The target was NsrR, a helix-turn-helix transcriptional repressor from Mycobacteroides franklinii, possibly represented here by a single domain.

Target sequence: MQLTRFTDLGLRIVMRLAVEGPNAQLHTGDLAAQLCVSYTHATKVVARLSEIGAIESARGRHGGVCITRDGLDRRVGSLARKLERGDEVIDCDGDPPCPLRQSCRLRDALHSAQEAFFTHLDQWTVAEIARPAMERK

The binder was an antibody Fv with these starting heavy and light chains: VH: QVQLKESGPGLVAPSQSLSITCTVSGFSLTDFEVHWVRQPPGKGLEWLGVIFRYGTIFYNSALMSRVSISKDNSKSQVFLKMKSLQTDDTAMYYCARLSSSSPNPASKEIYWGQGTSVTVSS VL: QAVVTQESALTTSPGETVTLTCRSSTGAVTTRNYANWVQEKPDHLFTGLIGGTSSRNPGVPARFSGSLIGDKAALTITGAQTEDEAIYFCALSNPYSYVFGGGTKLTVL

This is the structural model for those sequences.
Amino acid sequence: MQLTRFTDLGLRIVMRLAVEGPNAQLHTGDLAAQLCVSYTHATKVVARLSEIGAIESARGRHGGVCITRDGLDRRVGSLARKLERGDEVIDCDGDPPCPLRQSCRLRDALHSAQEAFFTHLDQWTVAEIARPAMERK
Amino acid sequence: QVQLKESGPGLVAPSQSLSITCTVSGFSLTDFEVHWVRQPPGKGLEWLGVIFRYGTIFYNSALMSRVSISKDNSKSQVFLKMKSLQTDDTAMYYCARLSSSSPNPASKEIYWGQGTSVTVSS
Amino acid sequence: QAVVTQESALTTSPGETVTLTCRSSTGAVTTRNYANWVQEKPDHLFTGLIGGTSSRNPGVPARFSGSLIGDKAALTITGAQTEDEAIYFCALSNPYSYVFGGGTKLTVL
């Protein structure tokens, strides 16, 4: 299983901000350059992270973004789930209904495996993963 | 109804260790962070550290080599341990909920424990 | 390391408006510093007044208000009462730490 590019970038941005420390603010352009992505792509991910509450904007253009307390204490699996934008399940209750009952059993098995992946990541917070790099600064 | 209550040893000899227990009621430790603060006699407040709802810990950088914070969510208890005490560690010790950036509206509310007196005699 | 500075002492009279300030050595105080205001009365009685810069704690009288004034956090007491004589501490935070100011002794004569 692979995380989406969007989720990977979101996790990397949060980790980068966590390591920068209490007074750090990075502009979206700096993040885009450092992570080798387009400004437009970075802007969308930053907006989503702000919506989640893991980061916040400083006032004005010169402020950039910084991590919040919620972002630091956020369980990694919780953050990854929100960045993957919720359910991956096939809509078996849709119109028309799912035509194959055995494909619903496969969907349930895959959903459980995906949930196990995120649950495993929930054993760490963002700050716990970032701690070794924070201490080297 | 929110309450925090500290319980500590009172008197500690120099070079020994301190353990203080903060027992909370009216809220869950999985929903709110808890801070440790001390006040030496006749002086201001000194922040010691914080434990976040999911277990992330930060310390006052001047004291971090001597201070340890932990908690037991099921017992509603937060623990402060401090080693290598000296006479200038004599203070009132408090646990508190301080205002934070959490999305929970109640996270802006401040609640302070009654404090426990610790004397380090030489 | 940040230093948080408050007036050491202020004197006011009943019915007057008084403003206490809270300054950071690292730059302007903003809402991201989540200013806390706490009142200390005799026998180490601490009461939370204002959190998140301007949010009044439940049960705190309306005469207490918090704001940003210029580069500082501010606690304003509109119509001071004799029972408002106390020591007032501010604390400024970032995601990693809190720093208390030295406290302001308010005398109400």

The site combined helical residues, including R69, D70, L72 and D73, with strand residues such as E56 and C66 and loop residues such as P22, N23, T68 and R75. Numbering runs sequentially along each chain, not by an antibody scheme. Binder residues are marked heavy or light, and all others belong to the target. Nothing was measured: all structures and effects on binding were computed. The starting design served as the first lead.

## Mutant 1: light 32

The replacement was R to Q at light position 32, in CDR-L1, where arginine lay against E56, A58 and C66. It was predicted to weaken binding greatly. No reliable pose emerged, perhaps because the shorter, neutral glutamine offered too little to this acidic patch.

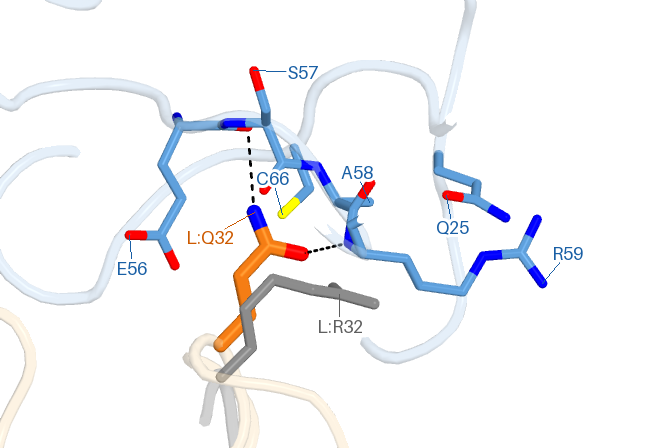
Light R to Q at position 32 near target E56, A58 and C66, with the old side chain gray, the new one orange and target residues blue. Only one of the repeated predictions is pictured each time, with dashes for its possible hydrogen bonds; some don't hold up in repeat predictions, and the text doesn't count them.

## Mutant 2: heavy 52

In CDR-H2, F to G at heavy position 52 removed a ring that rested on R69 and D73. This was predicted to strengthen binding, and the mutant became the current lead. Glycine only grazed D73, but heavy Y54 gained packing against R74 and a backbone hydrogen bond to R75, while a few contacts elsewhere disappeared. Losing the ring probably let the loop settle differently against the target.

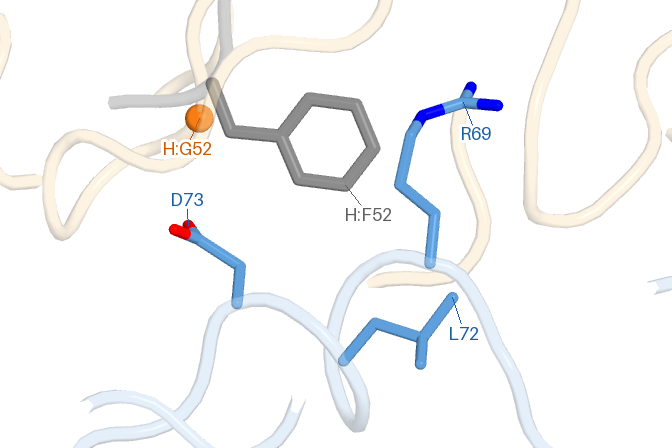
Heavy F to G at position 52, with target R69, L72 and D73.

## Mutant 3: heavy 33

E to D at heavy position 33 shortened the CDR-H1 residue that formed a salt bridge with R69. Binding was predicted to weaken sharply. The bridge vanished, as did a hydrogen bond from light S93 to R69. With one methylene fewer, the carboxylate apparently fell short of its partner and sat near the like charge of D73.

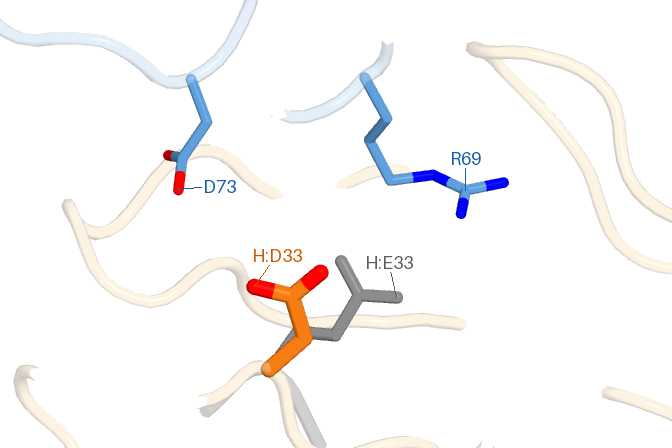
Heavy E to D at position 33, with target R69 and D73.

## Mutant 4: heavy 102 and light 98

This mutant combined S to Y at heavy position 102 (CDR-H3), which had no steady contact, with Y to S at light position 98 (CDR-L3), which touched R69. Predicted binding was essentially unchanged, so the current lead stayed. Heavy Y102 met D70 and light S98 hydrogen-bonded to R69, but light S93 lost its bond to that arginine. Gains and losses may have cancelled.

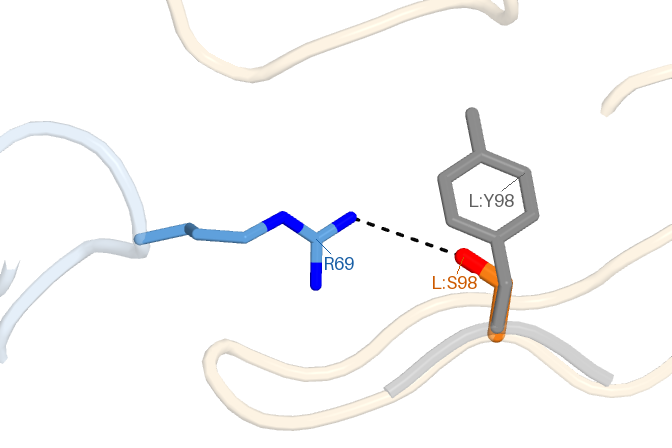
Light Y to S at position 98, with target R69.

## Mutant 5: light 93

S to W at light position 93 replaced a CDR-L3 hydroxyl that hydrogen-bonded to R69. The change was predicted to weaken binding severely. The complex could not be placed with confidence, suggesting that an indole was too bulky for the space beside R69.

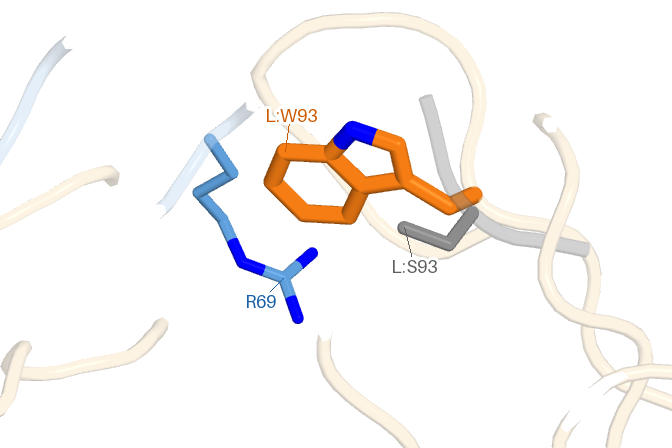
Light S to W at position 93, with target R69.

## Mutant 6: heavy 33 and light 32

E to W at heavy position 33, the salt-bridge partner of R69, accompanied R to Y at light position 32, which lay on E56 and C66. Together they were predicted to weaken binding. Tryptophan packed against R69 and D73, while tyrosine kept the arginine's contacts and added N23 and Q25. The extra packing probably did not repay the lost charges, though neither replacement was tested alone.

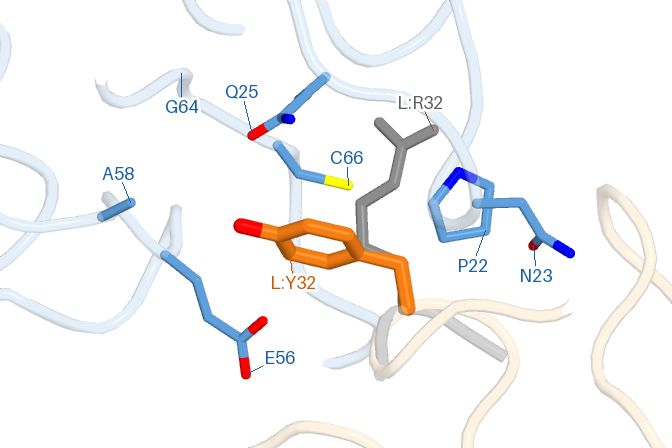
Light R to Y at position 32, with the old binder laid onto the new pose, near target N23, Q25, E56 and C66.

## Mutant 7: light 98

Y to F at light position 98 removed the hydroxyl from a ring that leaned on R69. The prediction showed no appreciable change in binding, and the replacement was not kept. Phenylalanine only brushed R69, while heavy V50 gained contact with it. The hydroxyl seemed to contribute little.

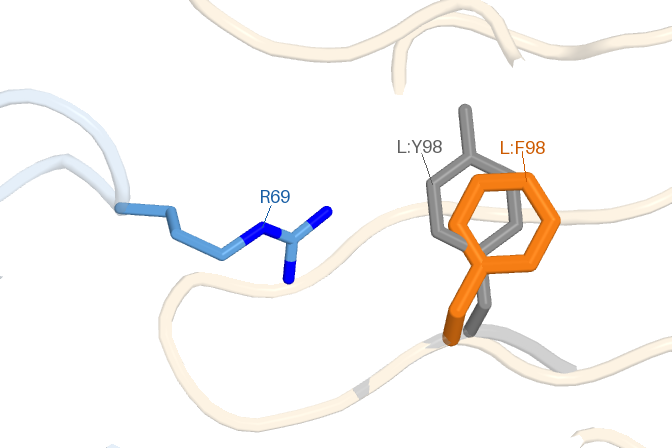
Light Y to F at position 98, with target R69.

## Mutant 8: heavy 101 and light 96

S to D at heavy position 101 was paired with Y to D at light position 96. The CDR-H3 serine had touched T68; the CDR-L3 tyrosine had contacted G21, P22 and L72 and hydrogen-bonded to the A18 backbone. The pair was predicted to strengthen binding, and both entered the current lead.

Heavy D101 packed against T68 and R69 and hydrogen-bonded to the backbone of R69 and D70, whereas light D96 retained only the P22 contact. A carboxylate suits the exposed amide groups at the start of a helix, which offers a plausible explanation, although the two effects were not separated.

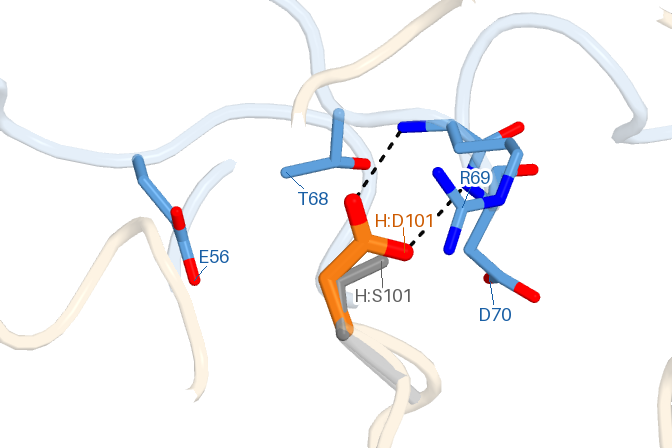
Heavy S to D at position 101, with target T68, R69 and D70.

## Mutant 9: heavy 103 and light 96

P to W at heavy position 103, which skimmed I52, D70 and R74, came with D to V at light position 96, beside P22. Binding was predicted to weaken. Tryptophan rested on D70 and valine still touched P22, so the contacts gave no clear explanation.

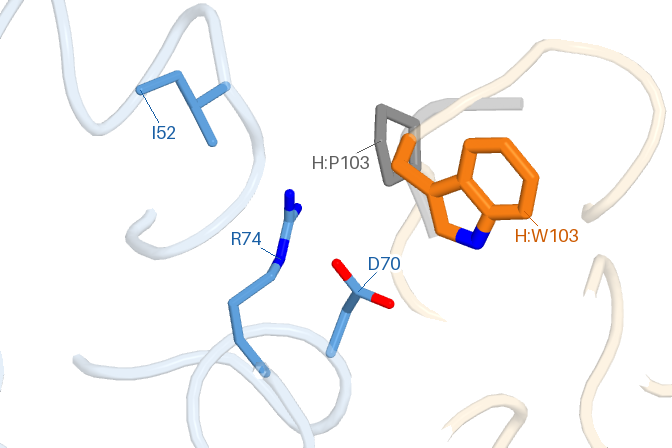
Heavy P to W at position 103, with target I52, D70 and R74.

## Mutant 10: heavy 33 and light 34

Here E to W at heavy position 33, opposite R69, joined Y to R at light position 34, a CDR-L1 residue that packed against and hydrogen-bonded to E56. The combination was predicted to weaken binding substantially. Light R34 made a salt bridge with E56, but heavy W33 merely lay against R69 and D73, and heavy G55 lost its backbone bond to D73. The new ion pair seemingly could not replace the old one, though either replacement may have contributed.

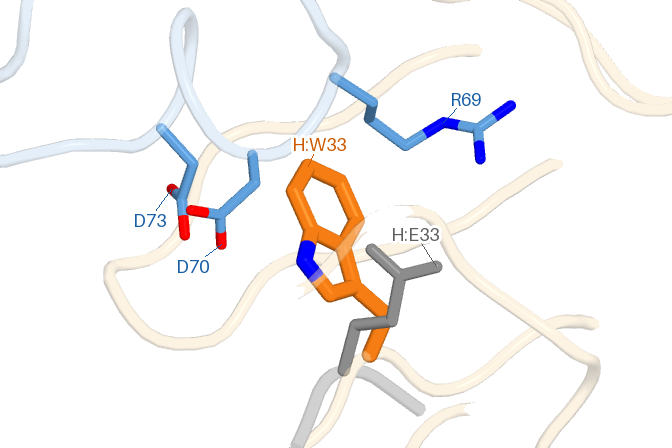
Heavy E to W at position 33, with target R69, D70 and D73.

## Mutant 11: heavy 54

The replacement Y to S at heavy position 54 removed a CDR-H2 ring that spanned D73, R74 and R75; the residue's backbone bonded to D73 and R75. It was predicted to strengthen binding and was carried into the current lead. Serine gave up the R74 contact, kept both backbone bonds and added a hydrogen bond to the D73 backbone. A small hydroxyl side chain probably suited this polar surface better than a ring.

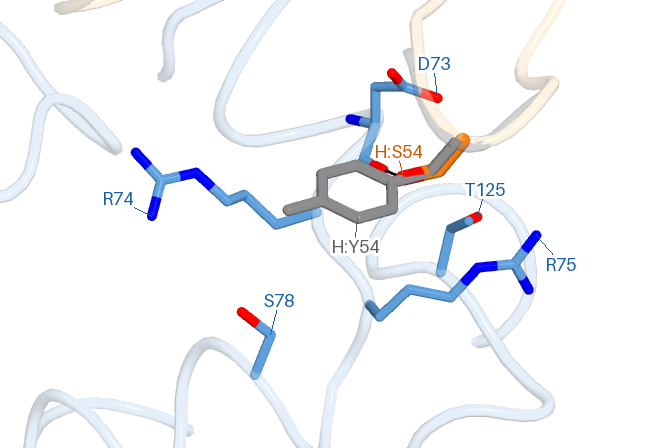
Heavy Y to S at position 54, with target D73, R74 and R75.

## Mutant 12: heavy 103

P to H at heavy position 103 altered the CDR-H3 proline that lightly touched I52, D70 and R74. This was predicted to weaken binding. Histidine hydrogen-bonded to the E51 backbone and packed against I52 and G53. Since added contacts did not help, here or with tryptophan, proline may have mattered for the loop's shape.

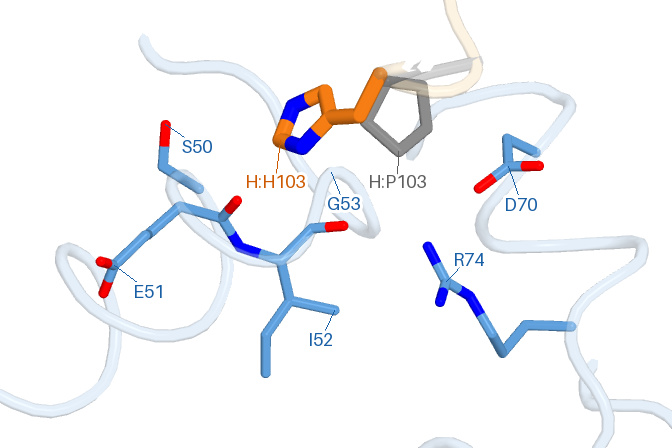
Heavy P to H at position 103, with target E51, I52 and G53.

## Mutant 13: light 95

In CDR-L3, P to E at light position 95 replaced a proline that sat against P22. Binding was predicted to weaken markedly. Glutamate touched P22 and T68, but light D96 lost a hydrogen bond to N23 and light S97 lost a backbone bond to R69. The rigid proline had probably held these neighbors in place.

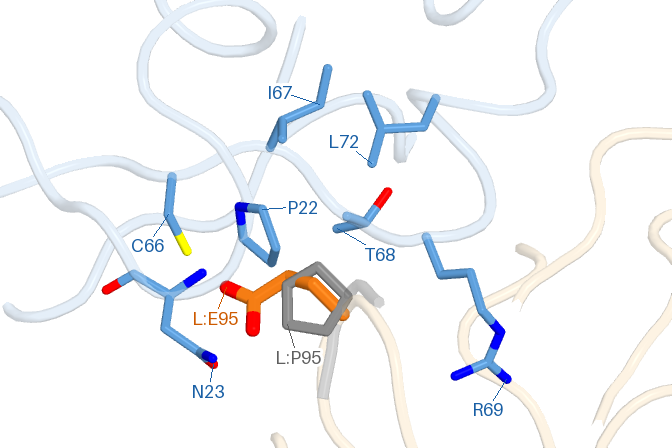
Light P to E at position 95, with target P22, N23, T68 and R69.

## Mutant 14: light 95 and 98

P to N at light position 95, against P22, was combined with Y to F at light position 98, which grazed R69. The mutant was predicted to weaken binding. Asparagine hydrogen-bonded to the backbone of P22, I67 and R69, yet phenylalanine made no steady contact, light S93 lost its R69 bond, and light Y34 and heavy F58 lost packing. As the phenylalanine had been neutral in an earlier lead, losing proline was the likelier cause.

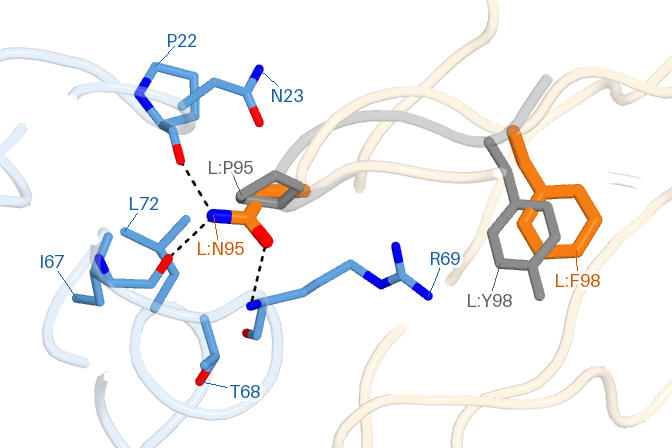
Light P to N at position 95 and Y to F at position 98, with target P22, I67 and R69.

## Mutant 15: heavy 52

G to N at heavy position 52 added a side chain where glycine had scarcely touched D73. It was predicted to weaken binding drastically. No dependable pose was found. Asparagine may have disturbed the loop's fit without supplying the packing that phenylalanine once had.

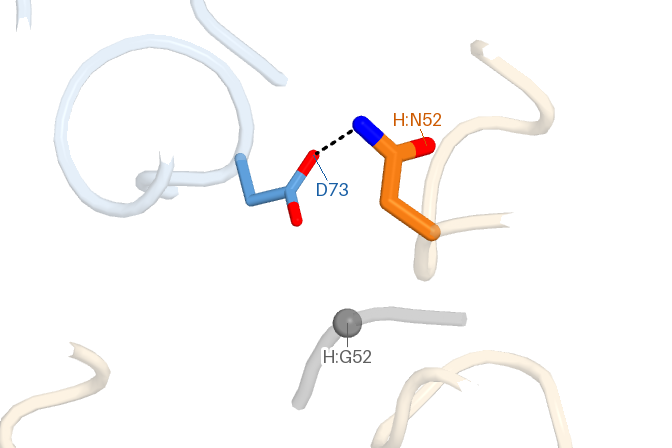
Heavy G to N at position 52, with target D73.

## Mutant 16: light 96

D to E at light position 96 lengthened a residue that touched P22 and hydrogen-bonded to N23. Binding was predicted to stay about the same, and aspartate was retained. Glutamate contacted P22 and L72 and formed a salt bridge with R131, but the N23 bond and the light S97 bond to R69 were lost, apparently an even trade.

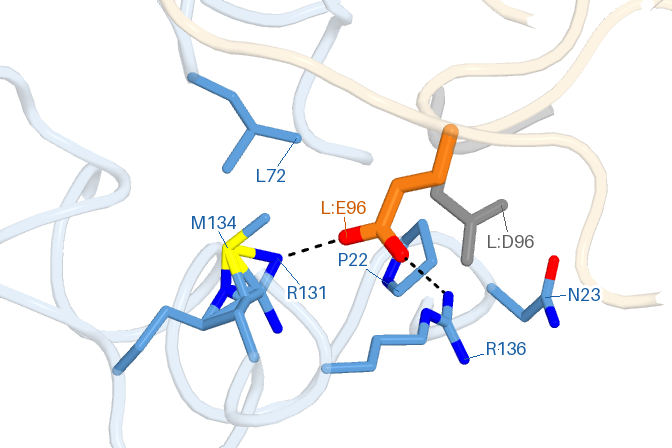
Light D to E at position 96, with target P22, N23, L72 and R131.

## Mutant 17: light 34

Y to D at light position 34 replaced the tyrosine that lay against E56 and hydrogen-bonded to it. The replacement was predicted to weaken binding. Aspartate made no lasting contact, probably because it was too short and shared the charge of E56.

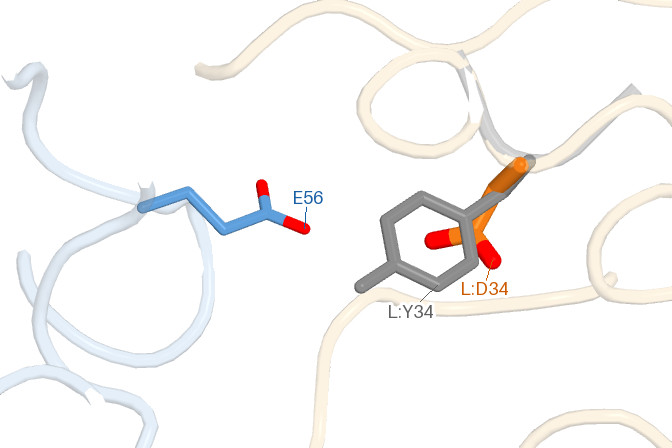
Light Y to D at position 34, with target E56.

## What the predictions favored

The best design was mutant 11, carrying F to G at heavy position 52, Y to S at heavy position 54, S to D at heavy position 101 and Y to D at light position 96. It was predicted to bind far more strongly than the starting design, with a confidently modelled interface.

Final sequences: VH: QVQLKESGPGLVAPSQSLSITCTVSGFSLTDFEVHWVRQPPGKGLEWLGVIGRSGTIFYNSALMSRVSISKDNSKSQVFLKMKSLQTDDTAMYYCARLSSDSPNPASKEIYWGQGTSVTVSS VL: QAVVTQESALTTSPGETVTLTCRSSTGAVTTRNYANWVQEKPDHLFTGLIGGTSSRNPGVPARFSGSLIGDKAALTITGAQTEDEAIYFCALSNPDSYVFGGGTKLTVL

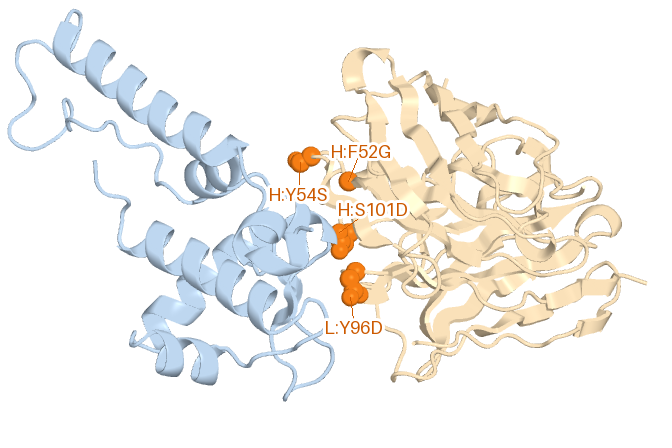
The final complex, with the target pale blue, the binder pale orange and side chains that differ from the start shown as orange spheres.

The predictions favored a polar interface built around R69, with a full-length glutamate at heavy 33 for the salt bridge, a small hydroxyl at light 93, and an aspartate at heavy 101 facing the backbone of R69 and D70. Near D73, they preferred glycine at heavy 52 and serine at heavy 54, in a loop whose backbone made several hydrogen bonds. At E56, they favored the long arginine at light 32 and the hydrogen-bonding tyrosine at light 34. Light 96 accepted either acid, and light 98 tolerated change.

The changes to avoid, on these predictions, were shortening or removing the acid at heavy 33, adding bulk at light 93, placing asparagine at heavy 52, putting shorter residues opposite E56, and replacing the prolines at light 95 and heavy 103. Extra contacts often failed to improve predicted binding, especially when existing bonds to R69 were lost.